# Minibinder design review: ASCH domain-containing protein

The target was an ASCH domain-containing protein.

Target sequence: MISTEEYKRTDAQPELYTLLSTGRVLHLTLKRKWFEMIAKGIKTEEYREIKPYWTKRFKNFLVEQPFDYIIFKNGYAKNCPEMKVELLGIEFGESKVEWSGEKQKCYVLKLGKILYCNALM

Starting binder sequence: LAEEIRMVIEFYRRARRGASELLDISVEIFEERIRRYERGEATLEDLEEAVELLEDALDAWEIFQEKMRRILRLLREMVREEREEEEQ

A model of the two together, with the target as the first chain:
Amino acid sequence: MISTEEYKRTDAQPELYTLLSTGRVLHLTLKRKWFEMIAKGIKTEEYREIKPYWTKRFKNFLVEQPFDYIIFKNGYAKNCPEMKVELLGIEFGESKVEWSGEKQKCYVLKLGKILYCNALM
Amino acid sequence: LAEEIRMVIEFYRRARRGASELLDISVEIFEERIRRYERGEATLEDLEEAVELLEDALDAWEIFQEKMRRILRLLREMVREEREEEEQ
Repeated sequence: MISTEEYKRTDAQPELYTLLSTGRVLHLTLKRKWFEMIAKGIKTEEYREIKPYWTKRFKNFLVEQPFDYIIFKNGYAKNCPEMKVELLGIEFGESKVEWSGEKQKCYVLKLGKILYCNALM
Repeated sequence: LAEEIRMVIEFYRRARRGASELLDISVEIFEERIRRYERGEATLEDLEEAVELLEDALDAWEIFQEKMRRILRLLREMVREEREEEEQ
């Protein structure tokens, strides 16, 4: 015999905490030049082309698991330099030649504080 | 209970901002590509890609809405349980 009281309220809080998890971080790889400029506080923006790949990726990180940070890595090697940087927002704009090597319409990732950096290159 | 409500509000603000930003960006891109197409500076393929980008942004908004509905159902359950405990 099953009663409505046996179908209890006990699972709501754990399920809520699971749904509210926001620990996901956007990971991006940079060439050494741009990595170092961000690490020194010179470059305050990062750029990505306007393509479905990036739109889908930003969807996953902005909405499904909202994030406030980017992990930048200089390369793909084990123990390569990395830093964690605050993401202030994403805009549609133009890249700066001094910070990307070209001028184009793109996604502009606005960068804030450097929360840690394990490299002094 | 109050802590959980604060967490839901914080999540709502961040997720809504993300979904809204993505949609706004996608509309701006579409408008820019239409202008280029009308000037002969973009192709029909560029417009098709812009439609796909907008569709992805709308999908993100739908995901945000559905997740919020699920969260609110759970929060409502928690509020009901709190009321029942107070009545005892």

All structures and binding effects described here were computed, and none was measured.

## Contacts along the binder's two helices

The mutant p.Arg14Tyr+p.Ala60Tyr+p.Ile71Val+p.Met78Leu left the binder weaker in prediction than the current lead, the starting design, and was dropped. In helix 1, binder Arg14 had formed a salt bridge with target Asp68. In helix 2, binder Ala60 had rested on target Lys59, while binder Ile71 and Met78 had both met target Leu16. The mutant could not be placed reliably on the target. Lost charge or crowding by tyrosine may have contributed, but no mutation could be singled out.

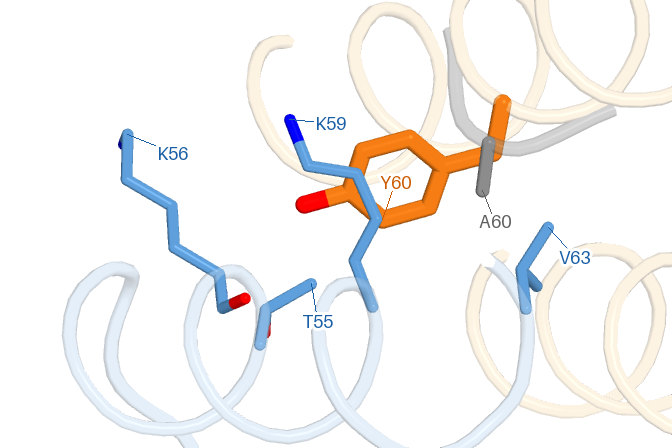
Binder p.Ala60Tyr laid onto the earlier pose near target Thr55, Lys56, Lys59 and Val63, with the old side chain gray, the new one orange and target residues blue. These views use one predicted model apiece and draw its polar contacts as dashes; the text counts only contacts that most of the models share.

According to the prediction, p.Leu53Arg+p.Ile71Asn made the binder far worse at holding the target, and it was discarded. Both positions lay in helix 2, where binder Leu53 had packed against target Pro52 and Thr55, and binder Ile71 against target Leu16, Leu19 and Leu20. No dependable pose emerged. Polar groups are costly to bury without partners, although the two mutations' shares of the loss were unresolved.

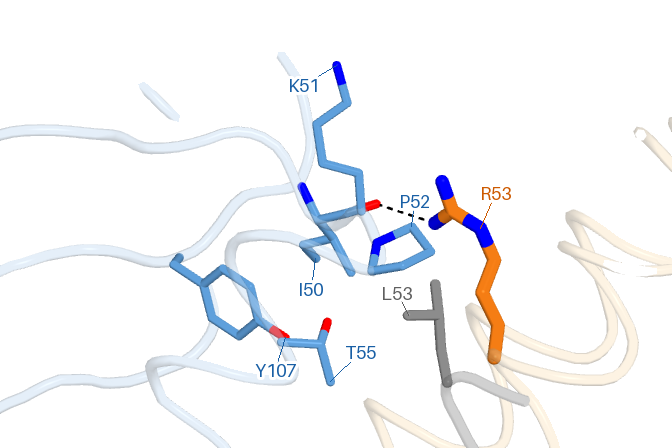
Binder p.Leu53Arg with target Ile50, Lys51, Pro52, Thr55 and Tyr107.

In terms of predicted binding, p.Glu21Asn+p.Glu85Met was neither a gain nor a loss, so the current lead stayed. Binder residue 21, in helix 1, only grazed target Ile90 as either side chain, and residue 85, near the end of helix 2, had no lasting contact. Binder Glu81 lost its packing on target Arg9 at no evident cost.

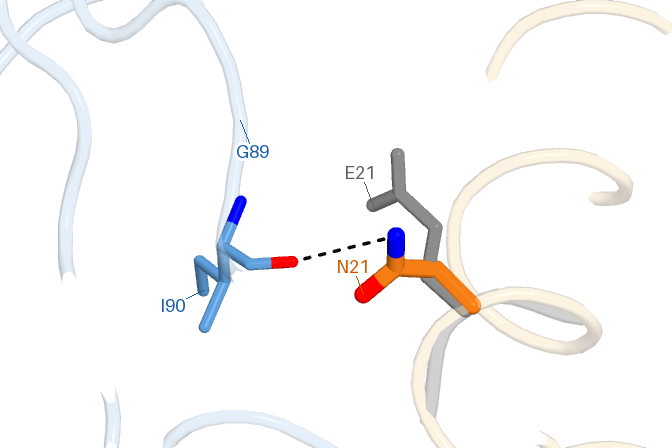
Binder p.Glu21Asn with target Gly89 and Ile90.

The computed binding call for p.Ala15Phe+p.Glu52Ala was a loss, and the pair was set aside. Binder Ala15, in helix 1, had lightly touched target Leu62, Val63 and Pro66. Binder Glu52, in helix 2, had packed on target Pro52 and formed a salt bridge with target Lys56. With the mutant's pose uncertain, either the added ring or the missing charge could have been responsible.

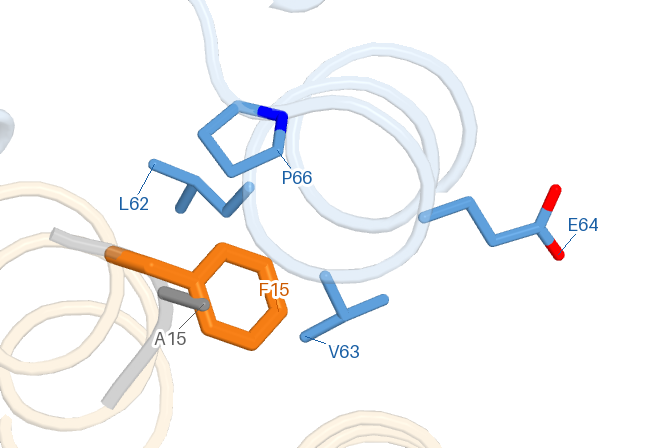
Binder p.Ala15Phe with target Leu62, Val63, Glu64 and Pro66.

The mutant p.Ile34Val+p.Glu81Ala left an about equally good binder in the model and was not adopted. Binder position 34, in helix 1, made no steady target contact before or after. Shortening binder Glu81 reduced its packing on target Arg9 to a faint touch, again suggesting that this outlying contact mattered little.

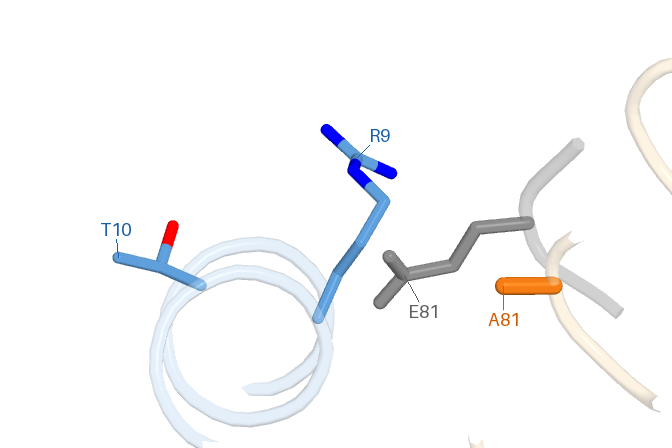
Binder p.Glu81Ala with target Arg9 and Thr10.

## The patch around target Leu16 and Leu20

According to the prediction, p.Phe11Arg+p.Leu74Asn made the binder no better or worse at holding the target, and it was not kept. Binder Phe11 (helix 1) had packed on target Leu20 and Pro66, and binder Leu74 (helix 2) on target Ala12, Glu15 and Leu16. Neither polar replacement held a contact. The pose shifted, and binder Glu4 lost its hydrogen bonds to target Gln13 and Tyr17. New packing by binder Ala15, Leu22 and Leu53, on target Val63, Leu62 and Ile50 respectively, may have compensated.

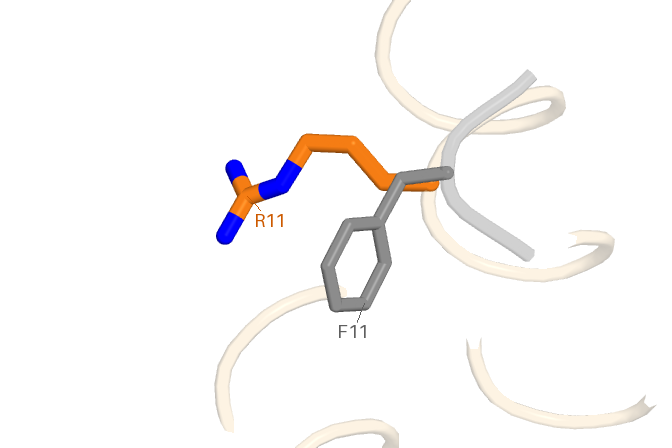
Binder p.Phe11Arg, with the old binder laid onto the new pose and no target residue near enough to draw.

For modelled binding, p.Ile71Lys was neither an advance nor a setback, and the current lead stood. The binder's lysine gave up the isoleucine's packing on target Leu16, Leu19 and Leu20. Again the pose moved, releasing binder Glu4's hydrogen bonds and bringing binder Ala15 onto target Val63. This leucine patch thus appeared partly dispensable, which cast suspicion on p.Leu53Arg in the earlier pair, although asparagine at 71 was never tested alone.

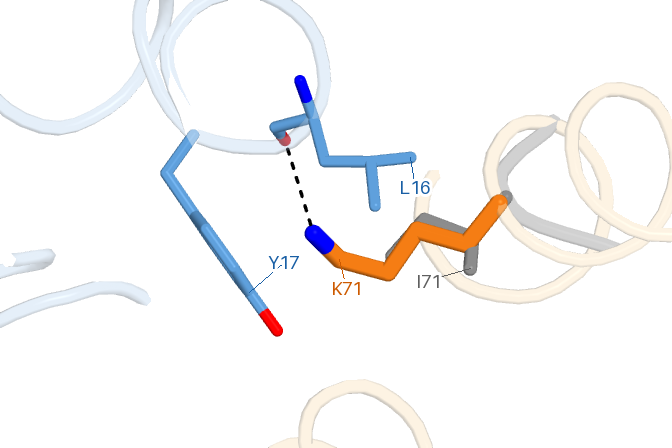
Binder p.Ile71Lys with target Leu16 and Tyr17, the old binder laid onto the new pose.

## The surface around target Pro52 and the flanking contacts

The predicted binding call for p.Leu53Ala was a loss, so leucine was retained. Alanine removed most of the binder side chain that had covered target Pro52 and Thr55, and no reliable pose remained. Together with the arginine mutant, this isolated mutation suggested that the site needed a sizeable nonpolar side chain.

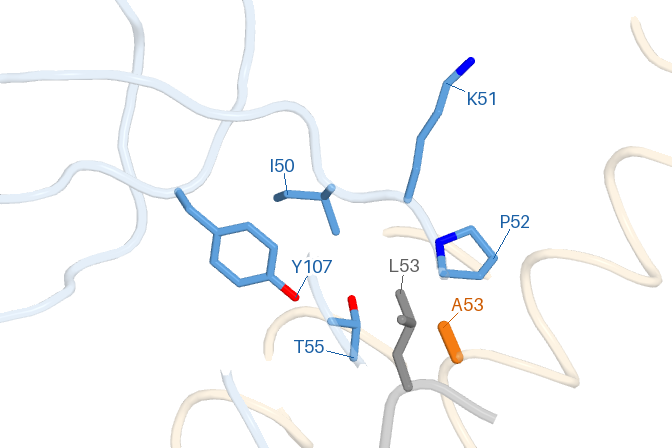
Binder p.Leu53Ala with target Ile50, Lys51, Pro52, Thr55 and Tyr107.

The mutation p.Glu21Gln left predicted binding about as strong as before and was not taken forward. The binder's glutamine brushed target Leu62 as well as Ile90, while the salt bridge between binder Asp59 and target Lys59 disappeared. As with asparagine, removing the charge at this peripheral position seemed immaterial.

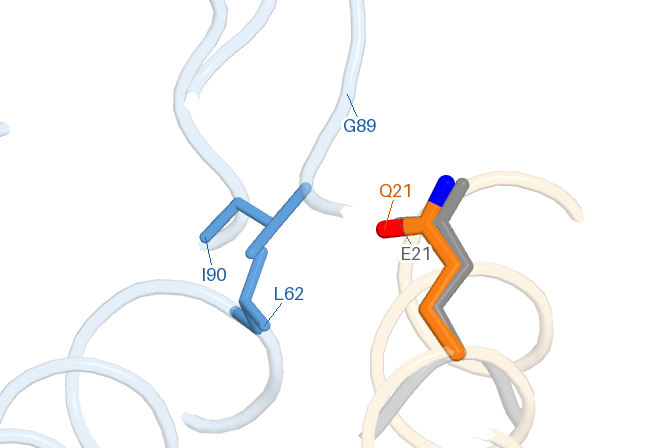
Binder p.Glu21Gln with target Leu62, Gly89 and Ile90.

By the prediction, p.Phe11Ile+p.Leu22Met+p.Ile25Leu+p.Asp59Asn made the binder much worse at holding the target, and it was rejected. Besides Phe11's packing, the mutations affected binder Leu22 and Asp59, both against target Lys59, and binder Ile25, against target Glu91, Phe92 and Tyr107. The mutant had no trustworthy pose. The helix 1 swaps preserved hydrophobicity but altered shape, and asparagine removed a charge from helix 2, so the cause remained open.

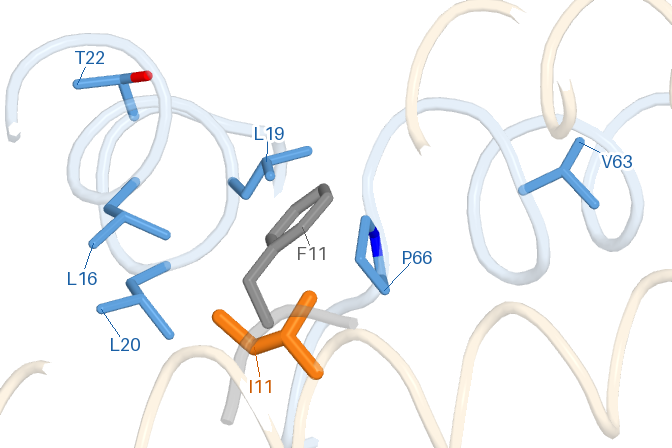
Binder p.Phe11Ile with target Leu16, Leu19, Leu20, Thr22, Val63 and Pro66.

In terms of computed binding, p.Arg70Lys was level with the current lead and did not replace it. In binder helix 2, lysine kept arginine's packing on target Leu19 but lost the salt bridge to target Glu15. Binder Arg14's bridge to target Asp68 also vanished. Both ion pairs seemed expendable, perhaps because water competes well for exposed charges.

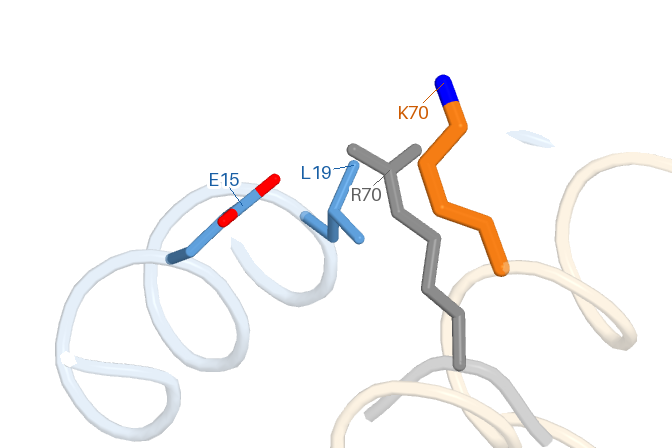
Binder p.Arg70Lys with target Glu15 and Leu19.

The predicted binding call for p.Asp56Leu was a gain, and this mutant became the current lead. Binder Asp56, in helix 2, had packed on target Lys56 and formed a salt bridge with it. Leucine spread across target Pro52, Thr55, Lys56 and Lys59. Elsewhere, binder Ala15 settled on target Val63, and binder Arg14 and Asp59 lost their salt bridges. Lysine has a long hydrocarbon stem, so this charged-looking surface probably rewarded nonpolar coverage more than ion pairing.

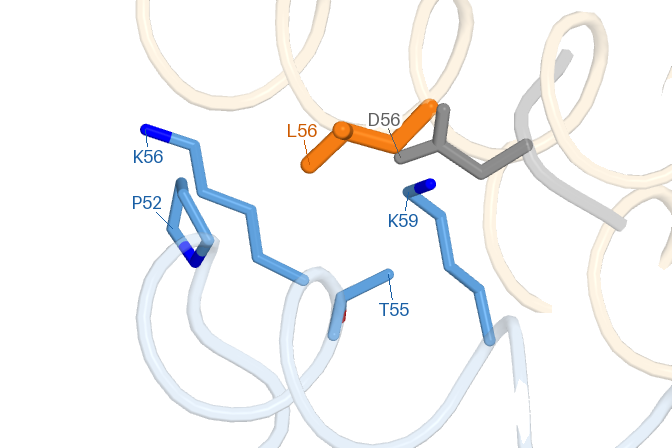
Binder p.Asp56Leu with target Pro52, Thr55, Lys56 and Lys59.

## Around target Leu62, Val63 and the Glu15 helix

The mutant p.Phe11Ala+p.Ile71Val left the binder about equally good by prediction and was passed over. Binder Phe11 had by then been packing on target Leu20 and Glu64, whereas alanine scarcely reached Leu20. Binder residue 71 moved from target Leu16 to Leu19, and binder Lys67 gained a hydrogen bond to the backbone of target Val63. Neither original side chain appeared essential.

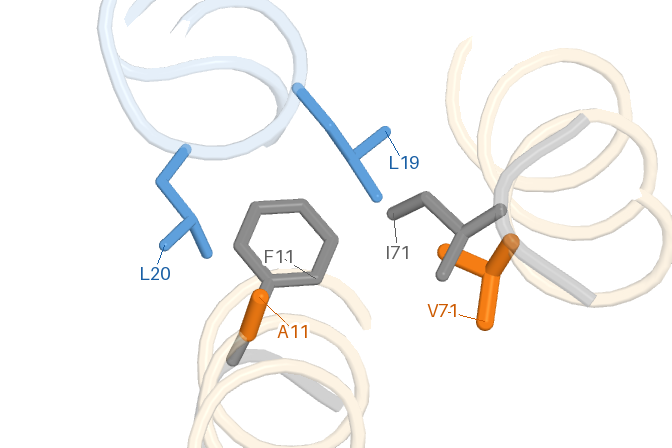
Binder p.Phe11Ala+p.Ile71Val with target Leu19 and Leu20, the old binder laid onto the new pose.

According to the prediction, p.Gly18Asn+p.Asp59Glu made the binder better at holding the target, and both mutations entered the current lead. Binder Gly18, in helix 1, had hardly touched target Leu62. Asparagine packed against that residue and hydrogen-bonded to its backbone. Binder residue 59 went from packing on target Lys59 to only skimming it. The new contacts pointed to Asn18, and replacing glycine can also steady a helix, but this pair did not separate the effects.

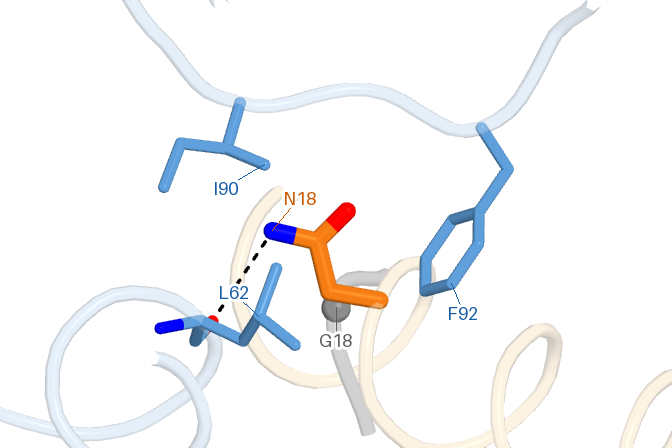
Binder p.Gly18Asn with target Leu62, Ile90 and Phe92.

For predicted binding, p.Arg14Ser+p.Ala15Phe+p.Ile71Ala+p.Glu84Pro was a step backward from the current lead and was abandoned. Binder Ser14 lost arginine's hydrogen bond to the backbone of target Phe61, and binder Ala71 kept little of the packing on target Leu16 and Leu19. Binder Pro84 made no steady contact, like the glutamate before it, but could have disturbed helix 2. Binder Phe15 reached target Leu62 and Pro66 in addition to Val63, yet broader contact did not rescue the combination.

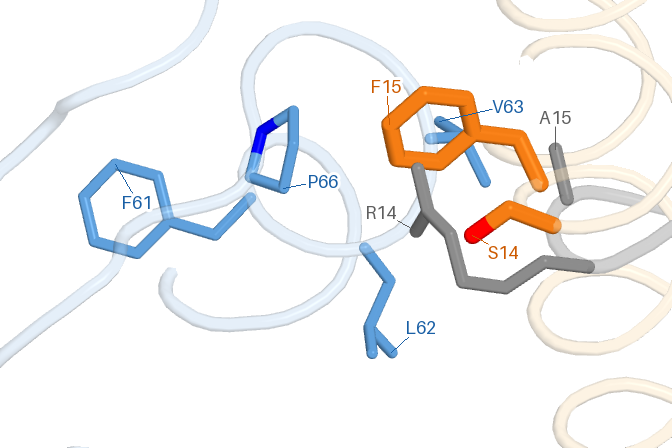
Binder p.Ala15Phe and p.Arg14Ser with target Phe61, Leu62, Val63 and Pro66.

The modelled binding call for p.Arg16Lys+p.Ser26Ala+p.Ile34Val+p.Glu77Arg was a gain, and the whole set was carried forward as the current lead. The helix 1 positions had no steady target contacts in either form. In helix 2, binder Glu77 had only brushed target Ala12, whereas arginine formed a salt bridge with target Glu15. Binder Arg14 and Asn18 also gained hydrogen bonds to the backbones of target Glu64 and Ile90, respectively. The charge reversal was a plausible contributor, though indirect effects of the other mutations could not be excluded.

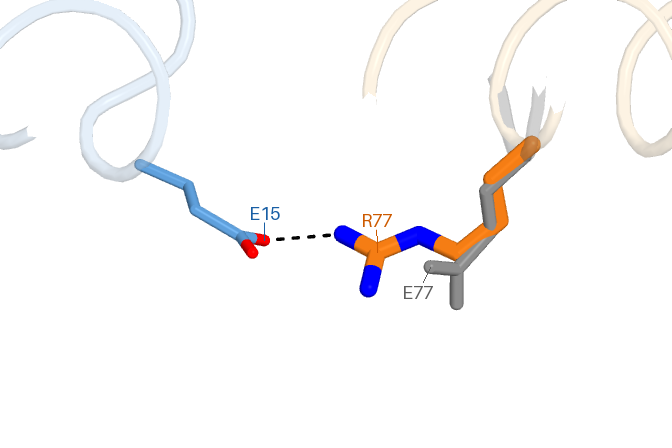
Binder p.Glu77Arg with target Glu15, the old binder laid onto the new pose.

The reversion p.Glu59Asp left an equally good binder in the computation, and glutamate stayed. Binder Glu59 had by now formed a salt bridge with target Lys59; aspartate preserved it and added packing. Either acid served, which strengthened the inference that Asn18 had driven the earlier gain.

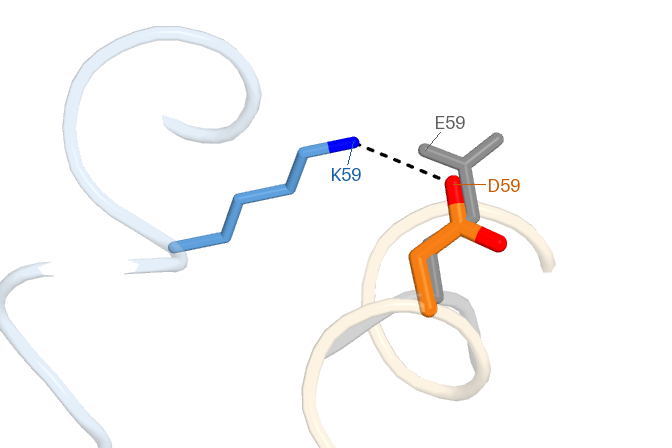
Binder p.Glu59Asp with target Lys59.

According to the prediction, p.Ala15Asn made the binder far worse at holding the target, and alanine was kept. Binder residue 15 still packed on target Val63, but binder Phe11 lost that contact and binder Arg14 lost its hydrogen bond to the backbone of target Glu64. Binder Glu4 regained hydrogen bonds to target Gln13 and Tyr17. The contacts did not fully explain so large a loss. A tight nonpolar site that disfavored larger side chains would fit this result and both Phe15 mutants.

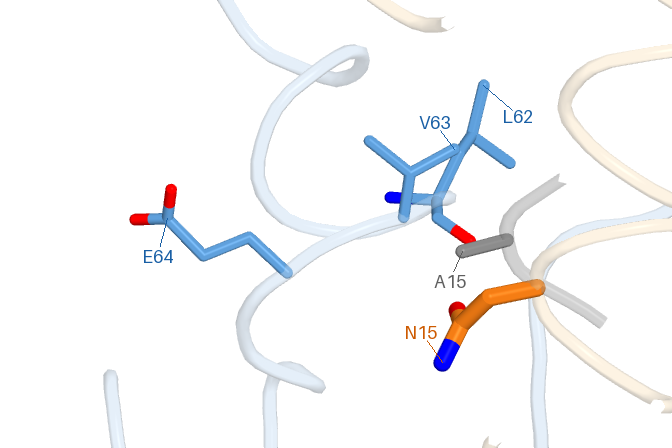
Binder p.Ala15Asn with target Leu62, Val63 and Glu64.

## The resulting interface

The best design carried p.Arg16Lys+p.Gly18Asn+p.Ser26Ala+p.Ile34Val+p.Asp56Leu+p.Asp59Glu+p.Glu77Arg. It was predicted to bind far better than the starting design, with a confidently modelled interface.

Final binder sequence: LAEEIRMVIEFYRRAKRNASELLDIAVEIFEERVRRYERGEATLEDLEEAVELLELALEAWEIFQEKMRRILRLLRRMVREEREEEEQ

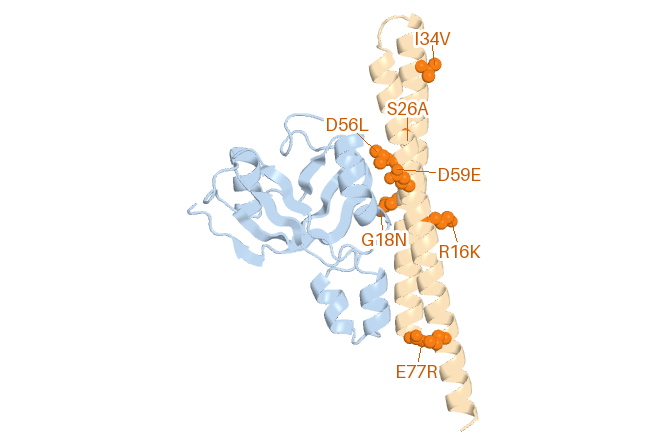
The whole final complex, with the target pale blue, the binder pale orange and side chains that differ from the start as orange spheres.

The predictions favored nonpolar coverage of target Ile50, Pro52, Thr55 and the stem of Lys56, supplied by binder Leu53 and Leu56. They also favored a small nonpolar residue, alanine, at binder position 15 against target Val63. These preferences had the firmest support, because single mutations tested them.

With less certainty, the predictions favored binder Asn18, hydrogen-bonding to the backbones of target Leu62 and Ile90, and binder Arg77 opposite target Glu15. Either acid suited binder position 59 beside target Lys59. Binder Leu22 and Ile25 covered target Phe92, and binder Lys67 engaged target Leu19 and Glu64, but their individual worth was untested. Binder positions 11, 21, 70, 71, 74 and 81 tolerated at least some substitutions.

The predictions argued against shrinking binder Leu53 or placing asparagine at binder position 15. Combined mutants also cast doubt on a charge at 53 and a bulky ring at 15. Beside target Lys56, they favored broad hydrophobic packing from binder position 56 even at the price of a salt bridge.